An antibody Fv against a Halobacteriales selenoprotein

The starting design was an antibody Fv modelled against a selenoprotein from Halobacteriales, or possibly one domain of it. All structures were computed, and whether a change helped or hindered binding was predicted without experimental confirmation.

Target sequence: MRVEIDYCEACGGLGMAIEVRDAVIQDCGEVVEDVDLTPVDDGSFRVFVDGAEVFTTDAEEYDLASVTQTVCQAAK

Starting design: VH: EVQLVESGGNLVQPGGSLRLSCEVSGFTLSDNHMSWVRQAPGQGLEWLSIIKKKGKTAYAESVKDRFTISRPDSKNTLYLQMNSLRAEDTGTYFCARPQSEPLGLGLVWGQGTTVTVSS VL: DIQMTQSPSSLSASVGDRVTITCQASQDILYSLNWYQQKPGKAPKLLIYGASNLETGVSSKFSGSGSGTHFTLTISSLQPEDIATYYCQQSAYMPISFGGGTKVEIK

Computed backbone of the complex, before any changes:
């Protein structure tokens, strides 16, 4: 599967993107072809699996384990 | 031309309150993320707060629950309401806006307004 | 929170010298690092964004390099107008954070 993470570069969102990428690689890296981090300008944080949005937030707080599980389950 | 002009800095006593303003021109305030950053005399820079394009706010732990960032829709002015002020809040306060390009996001700064918290 | 360690805290150099300032992040911030110049009594001015990109209108004597956790700002030929304090700033993580600054003076 291909994972894309859109993060708010102006809002310090890169750190969230790195955390999700690393967790996805650790938890389901065998099925992951790549994880692309894409800066966006609207304050959003969005995670896509094979072009389908599976997670979004505009808050600074999130449940890393829950997001990672959602991404890894989307591969199934 | 993009401009940010802070005002409202003053001498206040500990426990007091102060409202800072940042008037902007050359861009639409509500179309931008906006931040406040401060600098104590002779010290480095400390980020305080952000209000995102969609209105979500975040605060540094040092000012959380005491400071409130806002931008009423009918005005082109960013505010910082500062309550329960302490001596360590003394410094120059800057408003800042990210550059309009999405990559490598540096800040564009106002000239600052000075707050002194003293007995 | 991300700690930004900037070195040296101050330096003194001669006109025409090449000056290098370093900045170290406590964890990987990729390329999400900016450099500012602040002259006394003035607001910070952006020099370099995204580790290596020169801001519009900034002299090409300034350059930035690095990624991950180690970054440098270089002034190719120091001049009197470059007397200032220089700050690095990471924007990868909230809260965004600044290095402690490097005060640059002329001998």
């Amino acid at each position: 599967m291909r994972v894309e993470i859109d993060y708010c570069e102006a809002c310090g969102g890169l750190g969230m993107a790195i955390e999700v990428r690393d967790a996805v690689i650790q938890d389901c890296g065998e099925v992951v072809e790549d994880v692309d981090l894409t800066p966006v300008d609207d304050g959003s944080f969005r995670v896509f699996v094979d072009g389908a949005e599976v997670f979004t937030t505009d808050a600074e707080e999130y449940d890393l384990a829950s997001v990672t599980q959602t991404v890894c389950q989307a591969a199934k | 031309e993009v401009q940010l002009v802070e005002s409202g800095g003053n001498l206040v006593q500990p426990g007091g309150s102060l409202r800072l303003s940042c008037e902007v021109s050359g861009f639409t305030l509500s179309d931008n993320h906006m931040s406040w950053v401060r600098q104590a005399p002779g010290q480095g820079l400390e980020w305080l707060s952000i209000i995102k394009k969609k209105g979500k706010t975040a605060y540094a732990e040092s000012v959380k629950d005491r400071f409130t960032i806002s931008r009423p829709d009918s005005k082109n002015t960013l505010y910082l309401q500062m309550n329960s002020l302490r001596a360590e809040d003394t410094g120059t306060y800057f408003c800042a806006r990210p550059q309009s390009e999405p990559l490598g996001l540096g800040l564009v700064w106002g000239q600052g307004t000075t707050v002194t918290v003293s007995s | 929170d991300i700690q930004m360690t900037q070195s040296p805290s101050s330096l003194s150099a001669s006109v025409g010298d090449r000056v290098t300032i370093t900045c170290q992040a406590s964890q990987d911030i990729l390329y999400s690092l900016n450099w500012y110049q602040q002259k006394p009594g003035k607001a910070p001015k952006l020099l370099i964004y995204g580790a290596s990109n020169l801001e519009t209108g900034v002299s090409s004597k300034f350059s930035g390099s690095g990624s991950g956790t180690h970054f440098t700002l270089t002034i190719s030929s120091l001049q009197p107008e470059d007397i200032a304090t220089y700050y690095c700033q990471q924007s990868a993580y909230m809260p965004i954070s600044f290095g402690g600054g490097t005060k640059v003076e002329i001998k």

Numbering runs sequentially along each chain. Antibody residues carry the prefix VH or VL, and all others belong to the target.

The Fv sat over the target's stretch from Cys8 to Ile18. VH His33 packed against Cys8 and Cys11, and VH Ile50, VH Lys52 and VL Met94 also gathered around Cys11. CDR-H3 covered Glu9 and Ala10, while CDR-H2 formed salt bridges to Asp41 and Glu60. CDR-L1 and CDR-L3 lay against the helix bearing Leu14, Gly15 and Ile18. Each trial was built on, and compared with, the baseline, meaning the best design up to that point.

In trial 1, predicted affinity following VH K54L + VL A92P turned out far lower, and no reliable pose emerged. VH Lys54 had only grazed Asp42, but VL Ala92 in CDR-L3 had packed on Leu14 and made backbone hydrogen bonds to Leu14 and Gly15. A proline ring may have distorted that close approach.

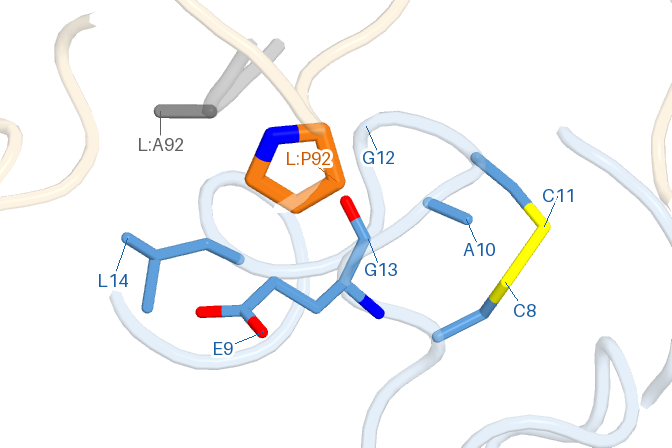
VL A92P overlaid on the baseline pose near Cys8 to Leu14, with old side chains gray, new ones orange and target residues blue. Throughout, dashed lines are the polar contacts of just the one model drawn; a bond that most other predictions lack is treated as absent in the text.

In trial 2, VH L105V + VL S91T was likely beneficial for binding, and the variant became the baseline. In CDR-H3, VH Val105 packed on Ala10 as well as Glu9, which the leucine had already reached. VL Thr91 formed a backbone hydrogen bond with Gly12, which the serine had only brushed. Both new residues are beta-branched and may have steadied their loops.

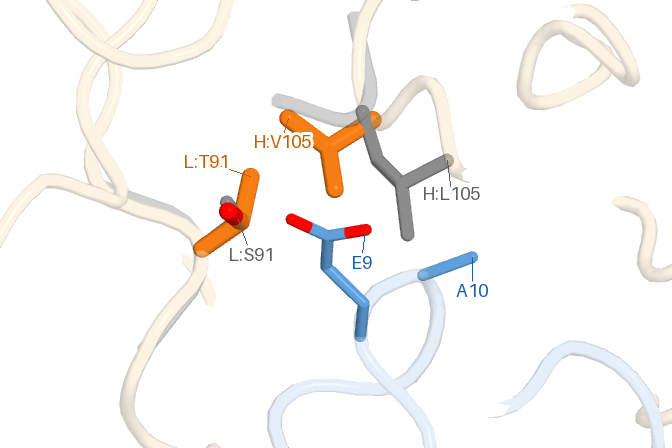
VH L105V + VL S91T beside Glu9 and Ala10.

In trial 3, the VH K52R + K53G + VL L30F + T91G variant's predicted affinity decreased. VH Arg52 added bonds to Glu60 and the Gly43 backbone, and VL Phe30 kept the leucine's contacts. However, VH Gly53 exchanged the lysine's salt bridge and other contacts with Asp41 for a backbone bond to Asp42. VL Gly91 lost the bond to Gly12, and neighbouring VL Ala92 released Leu14. The two glycines plausibly cost more than the arginine gained.

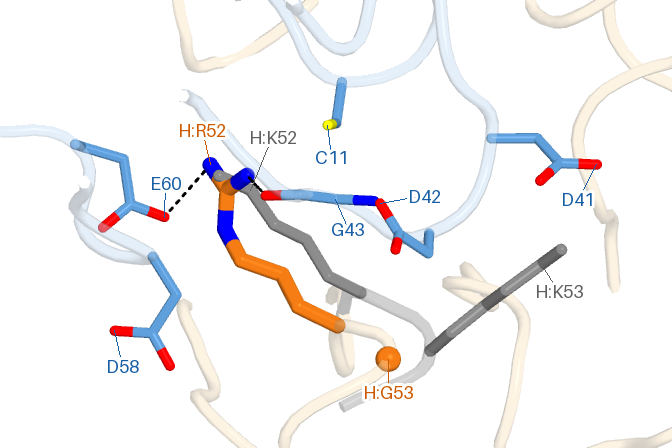
VH K52R + K53G among Cys11, Asp41 to Gly43, Asp58 and Glu60.

In trial 4, VH A58G + VL A92G appeared detrimental to predicted binding. VH residue 58 lost a faint contact with Glu60. VL Gly92 kept the backbone bonds but no longer packed on Leu14, and VL Leu30 slipped off Ile18. The alanine's methyl group may have helped seat VL against the helix.

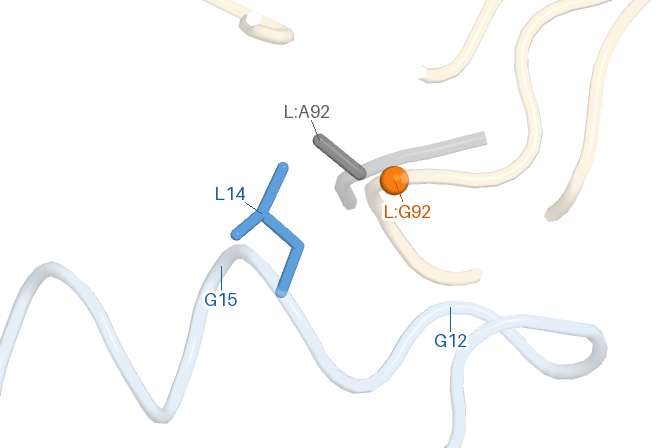
VL A92G near Gly12, Leu14 and Gly15.

In trial 5, VH K56L + VL A92L rendered the binder far less potent in the prediction, with no dependable pose. VH Lys56 had been only marginally in contact with Asp58. The likelier cause was VL residue 92, whose backbone lay so near Leu14 and Gly15 that a leucine may have had no room.

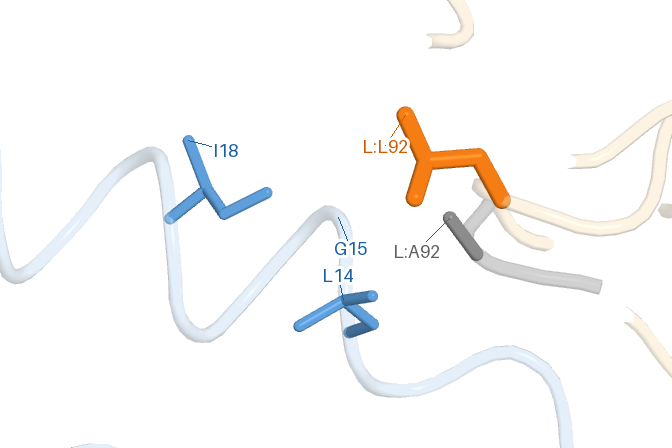
VL A92L beside Leu14, Gly15 and Ile18.

For trial 6, VH K52T + K54T, the computed verdict was an impaired binder. VH Thr52 scarcely reached Cys11, where the lysine had packed, and VH His33 lost Cys8 and Cys11. VH residue 54 still only skimmed Asp42. Threonine was perhaps too short to cover Cys11.

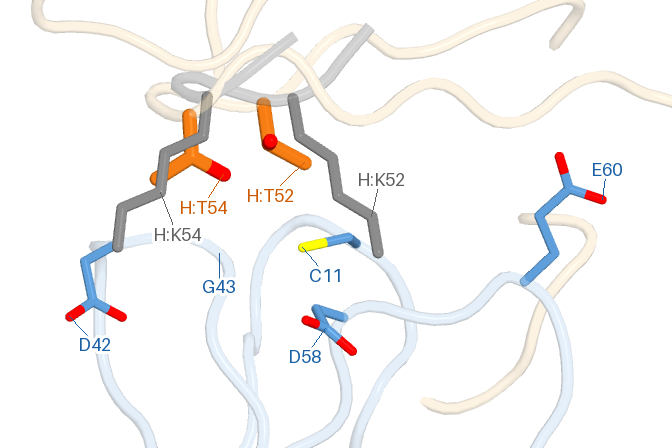
VH K52T + K54T near Cys11, Asp42, Gly43, Asp58 and Glu60.

In trial 7, predicted affinity following VH A58V + VL L30E turned out about the same, and the baseline stayed. VL Glu30 in CDR-L1 kept Ile18 but traded packing on Leu14 for a salt bridge to Arg21. VH Val58 packed on Glu60, while contacts with Cys8 and Ala10 were lost elsewhere. Gains and losses apparently cancelled.

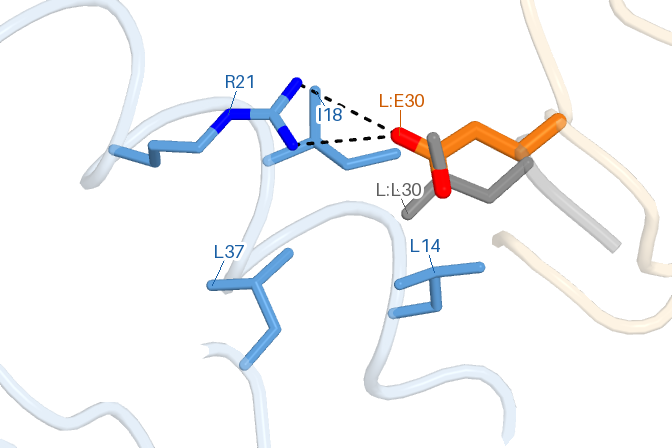
VL L30E with Leu14, Ile18, Arg21 and Leu37.

In trial 8, VH H33Y + V105T was likely detrimental to binding. In CDR-H1, VH Tyr33 added packing on Ala10 but hydrogen-bonded to the backbone of Gly43 instead of Asp41. VH Thr105 and VH Pro98 both lost Ala10. The larger ring may have displaced CDR-H3, or the polar threonine may have suited that methyl group less well.

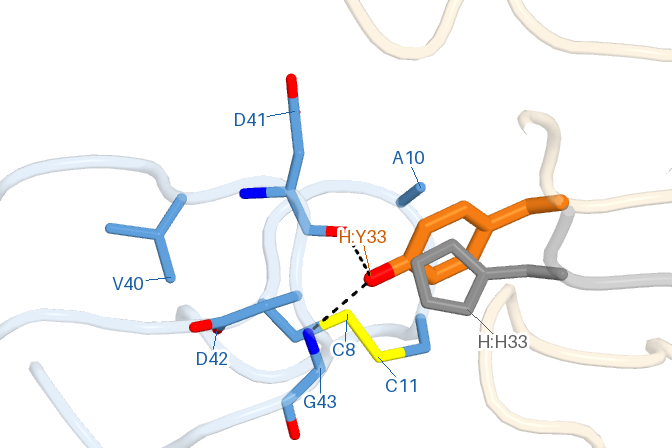
VH H33Y among Cys8, Ala10, Cys11 and Val40 to Gly43.

In trial 9, the VH K52Y + L103I + VL L30I + I96Y variant's predicted affinity fell sharply, and no pose could be trusted. The tyrosines replaced VH Lys52, which had packed on Cys11, and VL Ile96, which had grazed Ala10. Crowding by these rings was plausible, but the changes could not be separated.

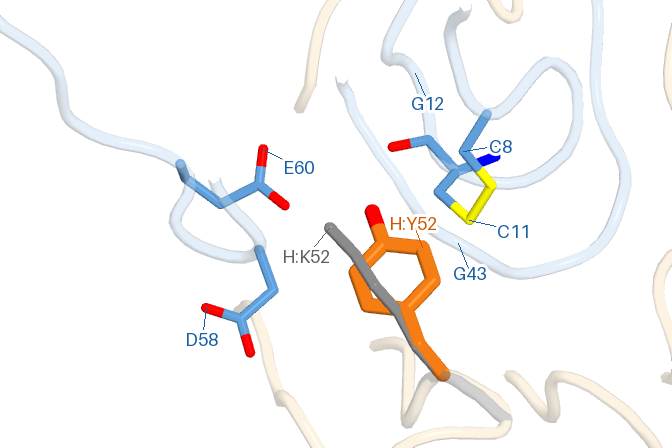
VH K52Y overlaid on the baseline pose near Cys8, Cys11, Gly12 and Glu60.

In trial 10, VH I50V + V105R + VL Y93F + M94F appeared inconsequential for predicted binding and was not retained. VH Val50 and VH Arg105 lost steady contact with the target. VL Phe93 packed on Gly15 as the tyrosine had, and VL Phe94 gave up Cys11 for packing on Glu60 and a backbone bond to Gly12. These contacts, with a new salt bridge from VH Lys54 to Asp42, may have offset the losses.

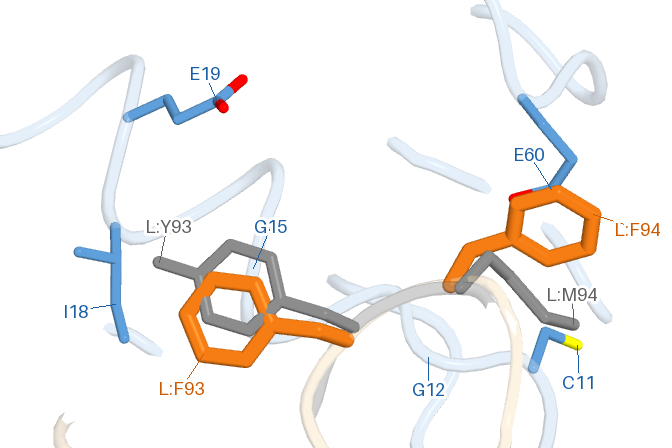
VL Y93F + M94F near Cys11, Gly12, Gly15 and Glu60.

In trial 11, VH P98V + L103M + VL A92S + Y93N rendered the binder less potent in the model. The first three changes preserved their positions' contacts, but VL Asn93 merely brushed Gly12 and Gly15. Glycine leaves a flat patch on a helix that an aromatic ring covers well, so losing the ring was a plausible cause.

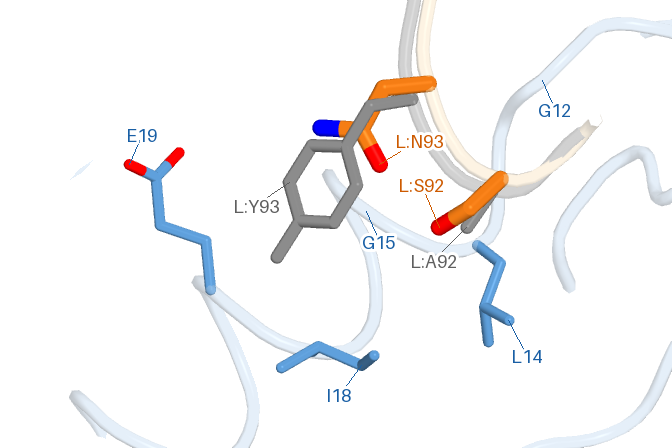
VL A92S + Y93N along Gly12, Leu14, Gly15, Ile18 and Glu19.

For trial 12, VH S100I + VL Y93W, the computed verdict was an improved binder, and it became the baseline. VH Ser100 in CDR-H3 had made no steady contact, whereas the isoleucine packed on Ala10 and Asp41. VL Trp93 covered Gly15 and extended along the helix to Ile18 and Glu19. Both changes probably buried more surface, and either could have driven the gain.

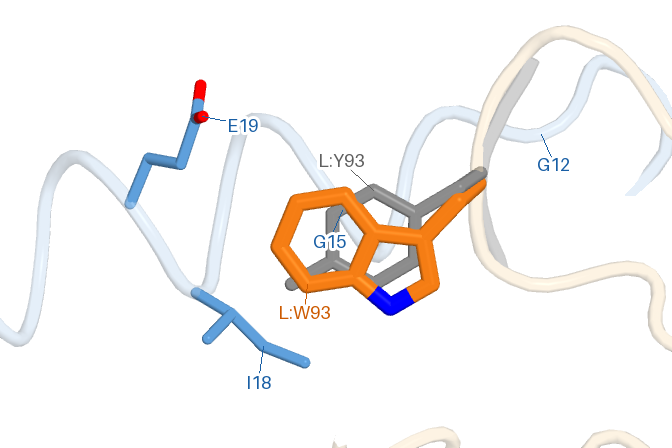
VL Y93W with Gly12, Gly15, Ile18 and Glu19.

In trial 13, predicted affinity following VH K52E + L103K turned out essentially unchanged, so the baseline stood. In this baseline, VH Lys52 had bonded to Glu60 and the Asp58 backbone. The glutamate lost those bonds but still packed on Cys11, while VH residue 103 remained clear of the target. Charge at VH 52 therefore seemed dispensable.

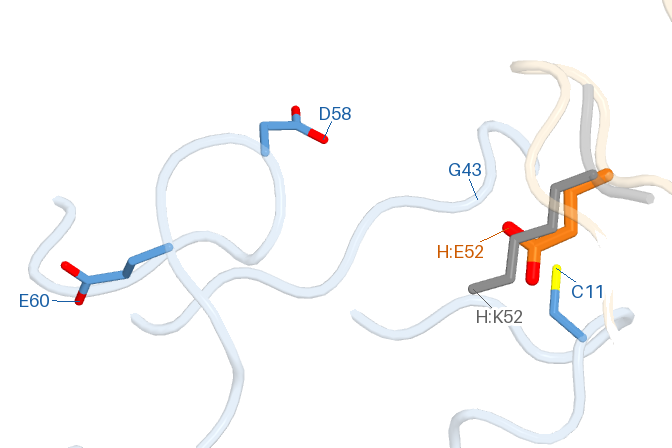
VH K52E near Cys11, Gly43, Asp58 and Glu60.

In trial 14, VH H33Y + E101F was likely detrimental to binding. VH residue 101 made no steady contact in either form, which cast suspicion on the tyrosine. VH Tyr33 kept the bond to Asp41 and reached Cys8 and Gly43 but left Cys11, and VH Lys54 lost its salt bridge to Asp42. The ring may have fitted only by shifting its neighbours.

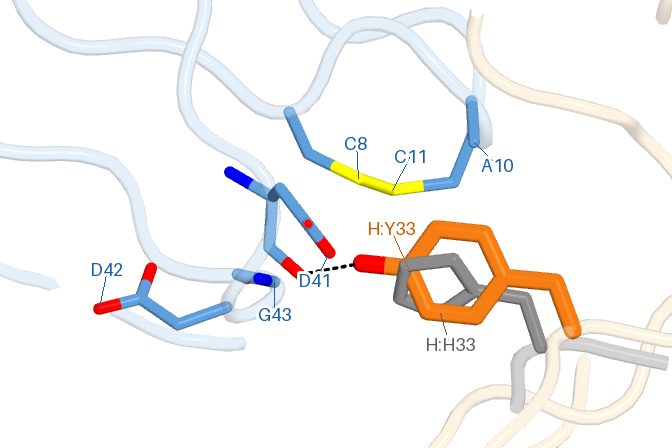
VH H33Y with Cys8, Ala10, Cys11 and Asp41 to Gly43.

In trial 15, the VL T91Y + A92R variant's predicted affinity decreased steeply, and no credible pose remained. VL Thr91 had by then been only lightly touching Glu9 and Gly12, while VL Ala92 was still bonded to the helix. Such large side chains probably kept the CDR-L3 backbone from approaching.

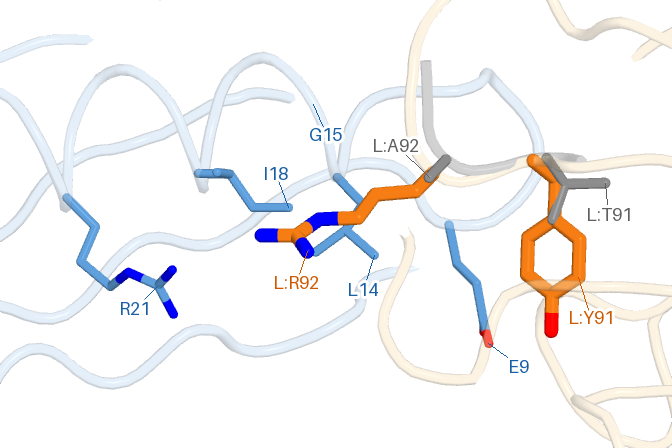
VL T91Y + A92R overlaid on the baseline pose near Glu9, Leu14, Gly15, Ile18 and Arg21.

In trial 16, VH P98R + VL T91E appeared strongly detrimental to predicted binding. VH Arg98 kept the packing on Ala10 and added a hydrogen bond to its backbone, and VL Glu91 only grazed Glu9 and Gly12. Elsewhere, packing on Glu9, Cys11 and Glu60 was lost. Burying new charges, one of them an acid near Glu9, may have been costly.

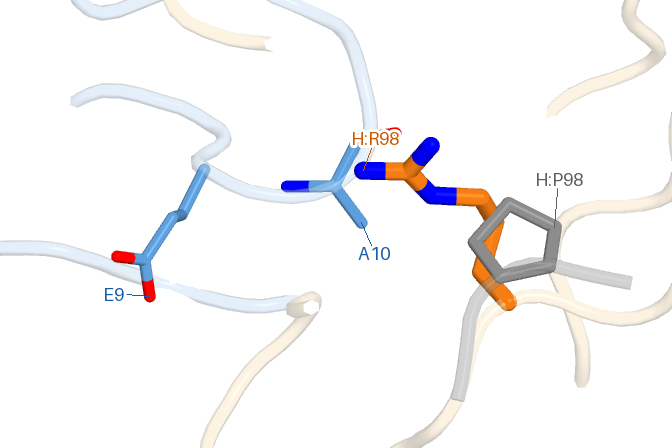
VH P98R beside Glu9 and Ala10.

In trial 17, VH K52E + P98I + VL S32A + M94L rendered the binder more potent in the prediction, giving a new baseline. VH Glu52 again kept only Cys11, and VH Ile98 packed on Ala10 as the proline had. VL Ala32 still just touched Leu14, and VL Leu94 retained Cys11 and Gly12. Some packing on Cys11 and Asp41 disappeared elsewhere, so the contacts did not explain the gain, although a snugger nonpolar fit was possible.

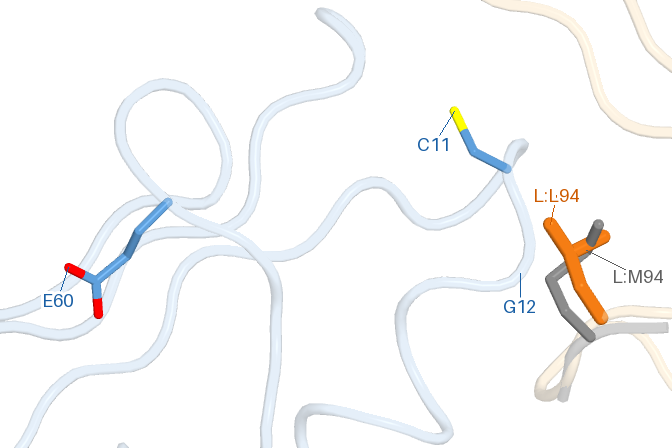
VL M94L with Cys11, Gly12 and Glu60.

For trial 18, VH H33Y + VL L33V, the computed verdict was a severely impaired binder with no reliable pose. VH His33 had packed on Ala10 and bonded to the Asp41 backbone, whereas VL Leu33 had no steady target contact. Tyrosine at VH 33 had now accompanied three losses, suggesting that it was too large, although it was never tested alone.

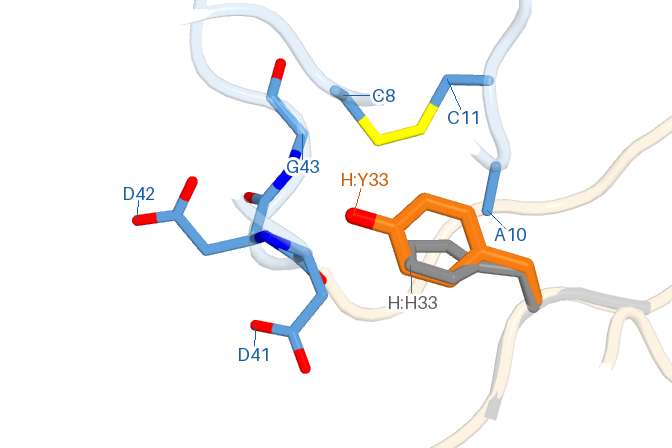
VH H33Y overlaid on the baseline pose near Cys8, Ala10, Cys11 and Asp41 to Gly43.

The best design was that of trial 17, which carried VH K52E + P98I + S100I + L105V and VL S32A + S91T + Y93W + M94L. It was predicted to bind far better than the start, with moderate confidence in the modelled interface.

Final design: VH: EVQLVESGGNLVQPGGSLRLSCEVSGFTLSDNHMSWVRQAPGQGLEWLSIIEKKGKTAYAESVKDRFTISRPDSKNTLYLQMNSLRAEDTGTYFCARIQIEPLGVGLVWGQGTTVTVSS VL: DIQMTQSPSSLSASVGDRVTITCQASQDILYALNWYQQKPGKAPKLLIYGASNLETGVSSKFSGSGSGTHFTLTISSLQPEDIATYYCQQTAWLPISFGGGTKVEIK

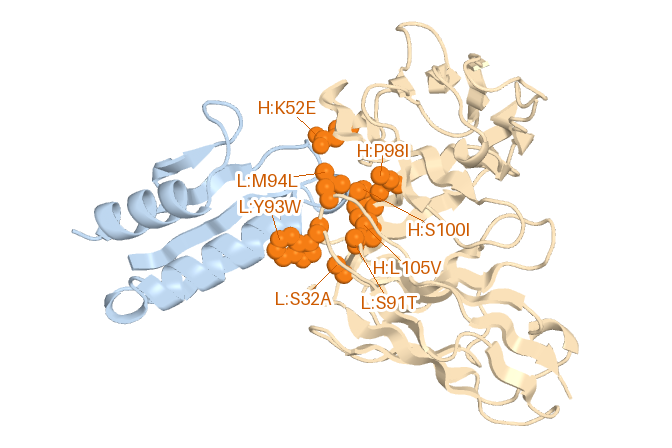
The whole final complex, with the target pale blue, the binder pale orange and side chains that differ from the start as orange spheres.

Because changes were always combined, the lessons for single positions remained inferences. The predictions favored compact, branched nonpolar side chains around Glu9 to Gly12, at VH 98, 100 and 105 and VL 94. Against the helix, they favored alanine at VL 92, with its backbone bonded to Leu14 and Gly15, and a broad aromatic ring at VL 93, best of all tryptophan. VL Leu30 covered Leu14 and Ile18, and VL Asp28 paired with Arg21, although it also lay near the like-charged Asp22. Asp41 was held by VH His33 and VH Lys53, while VH 52 accepted either lysine or glutamate against Cys11. The predictions disfavored every replacement tried for VL Ala92, tyrosine at VH 33, glycine or bulky residues at VL 91, and new charges placed together at VH 98 and VL 91. Overall, close fit to the target's small residues seemed to matter more than additional salt bridges.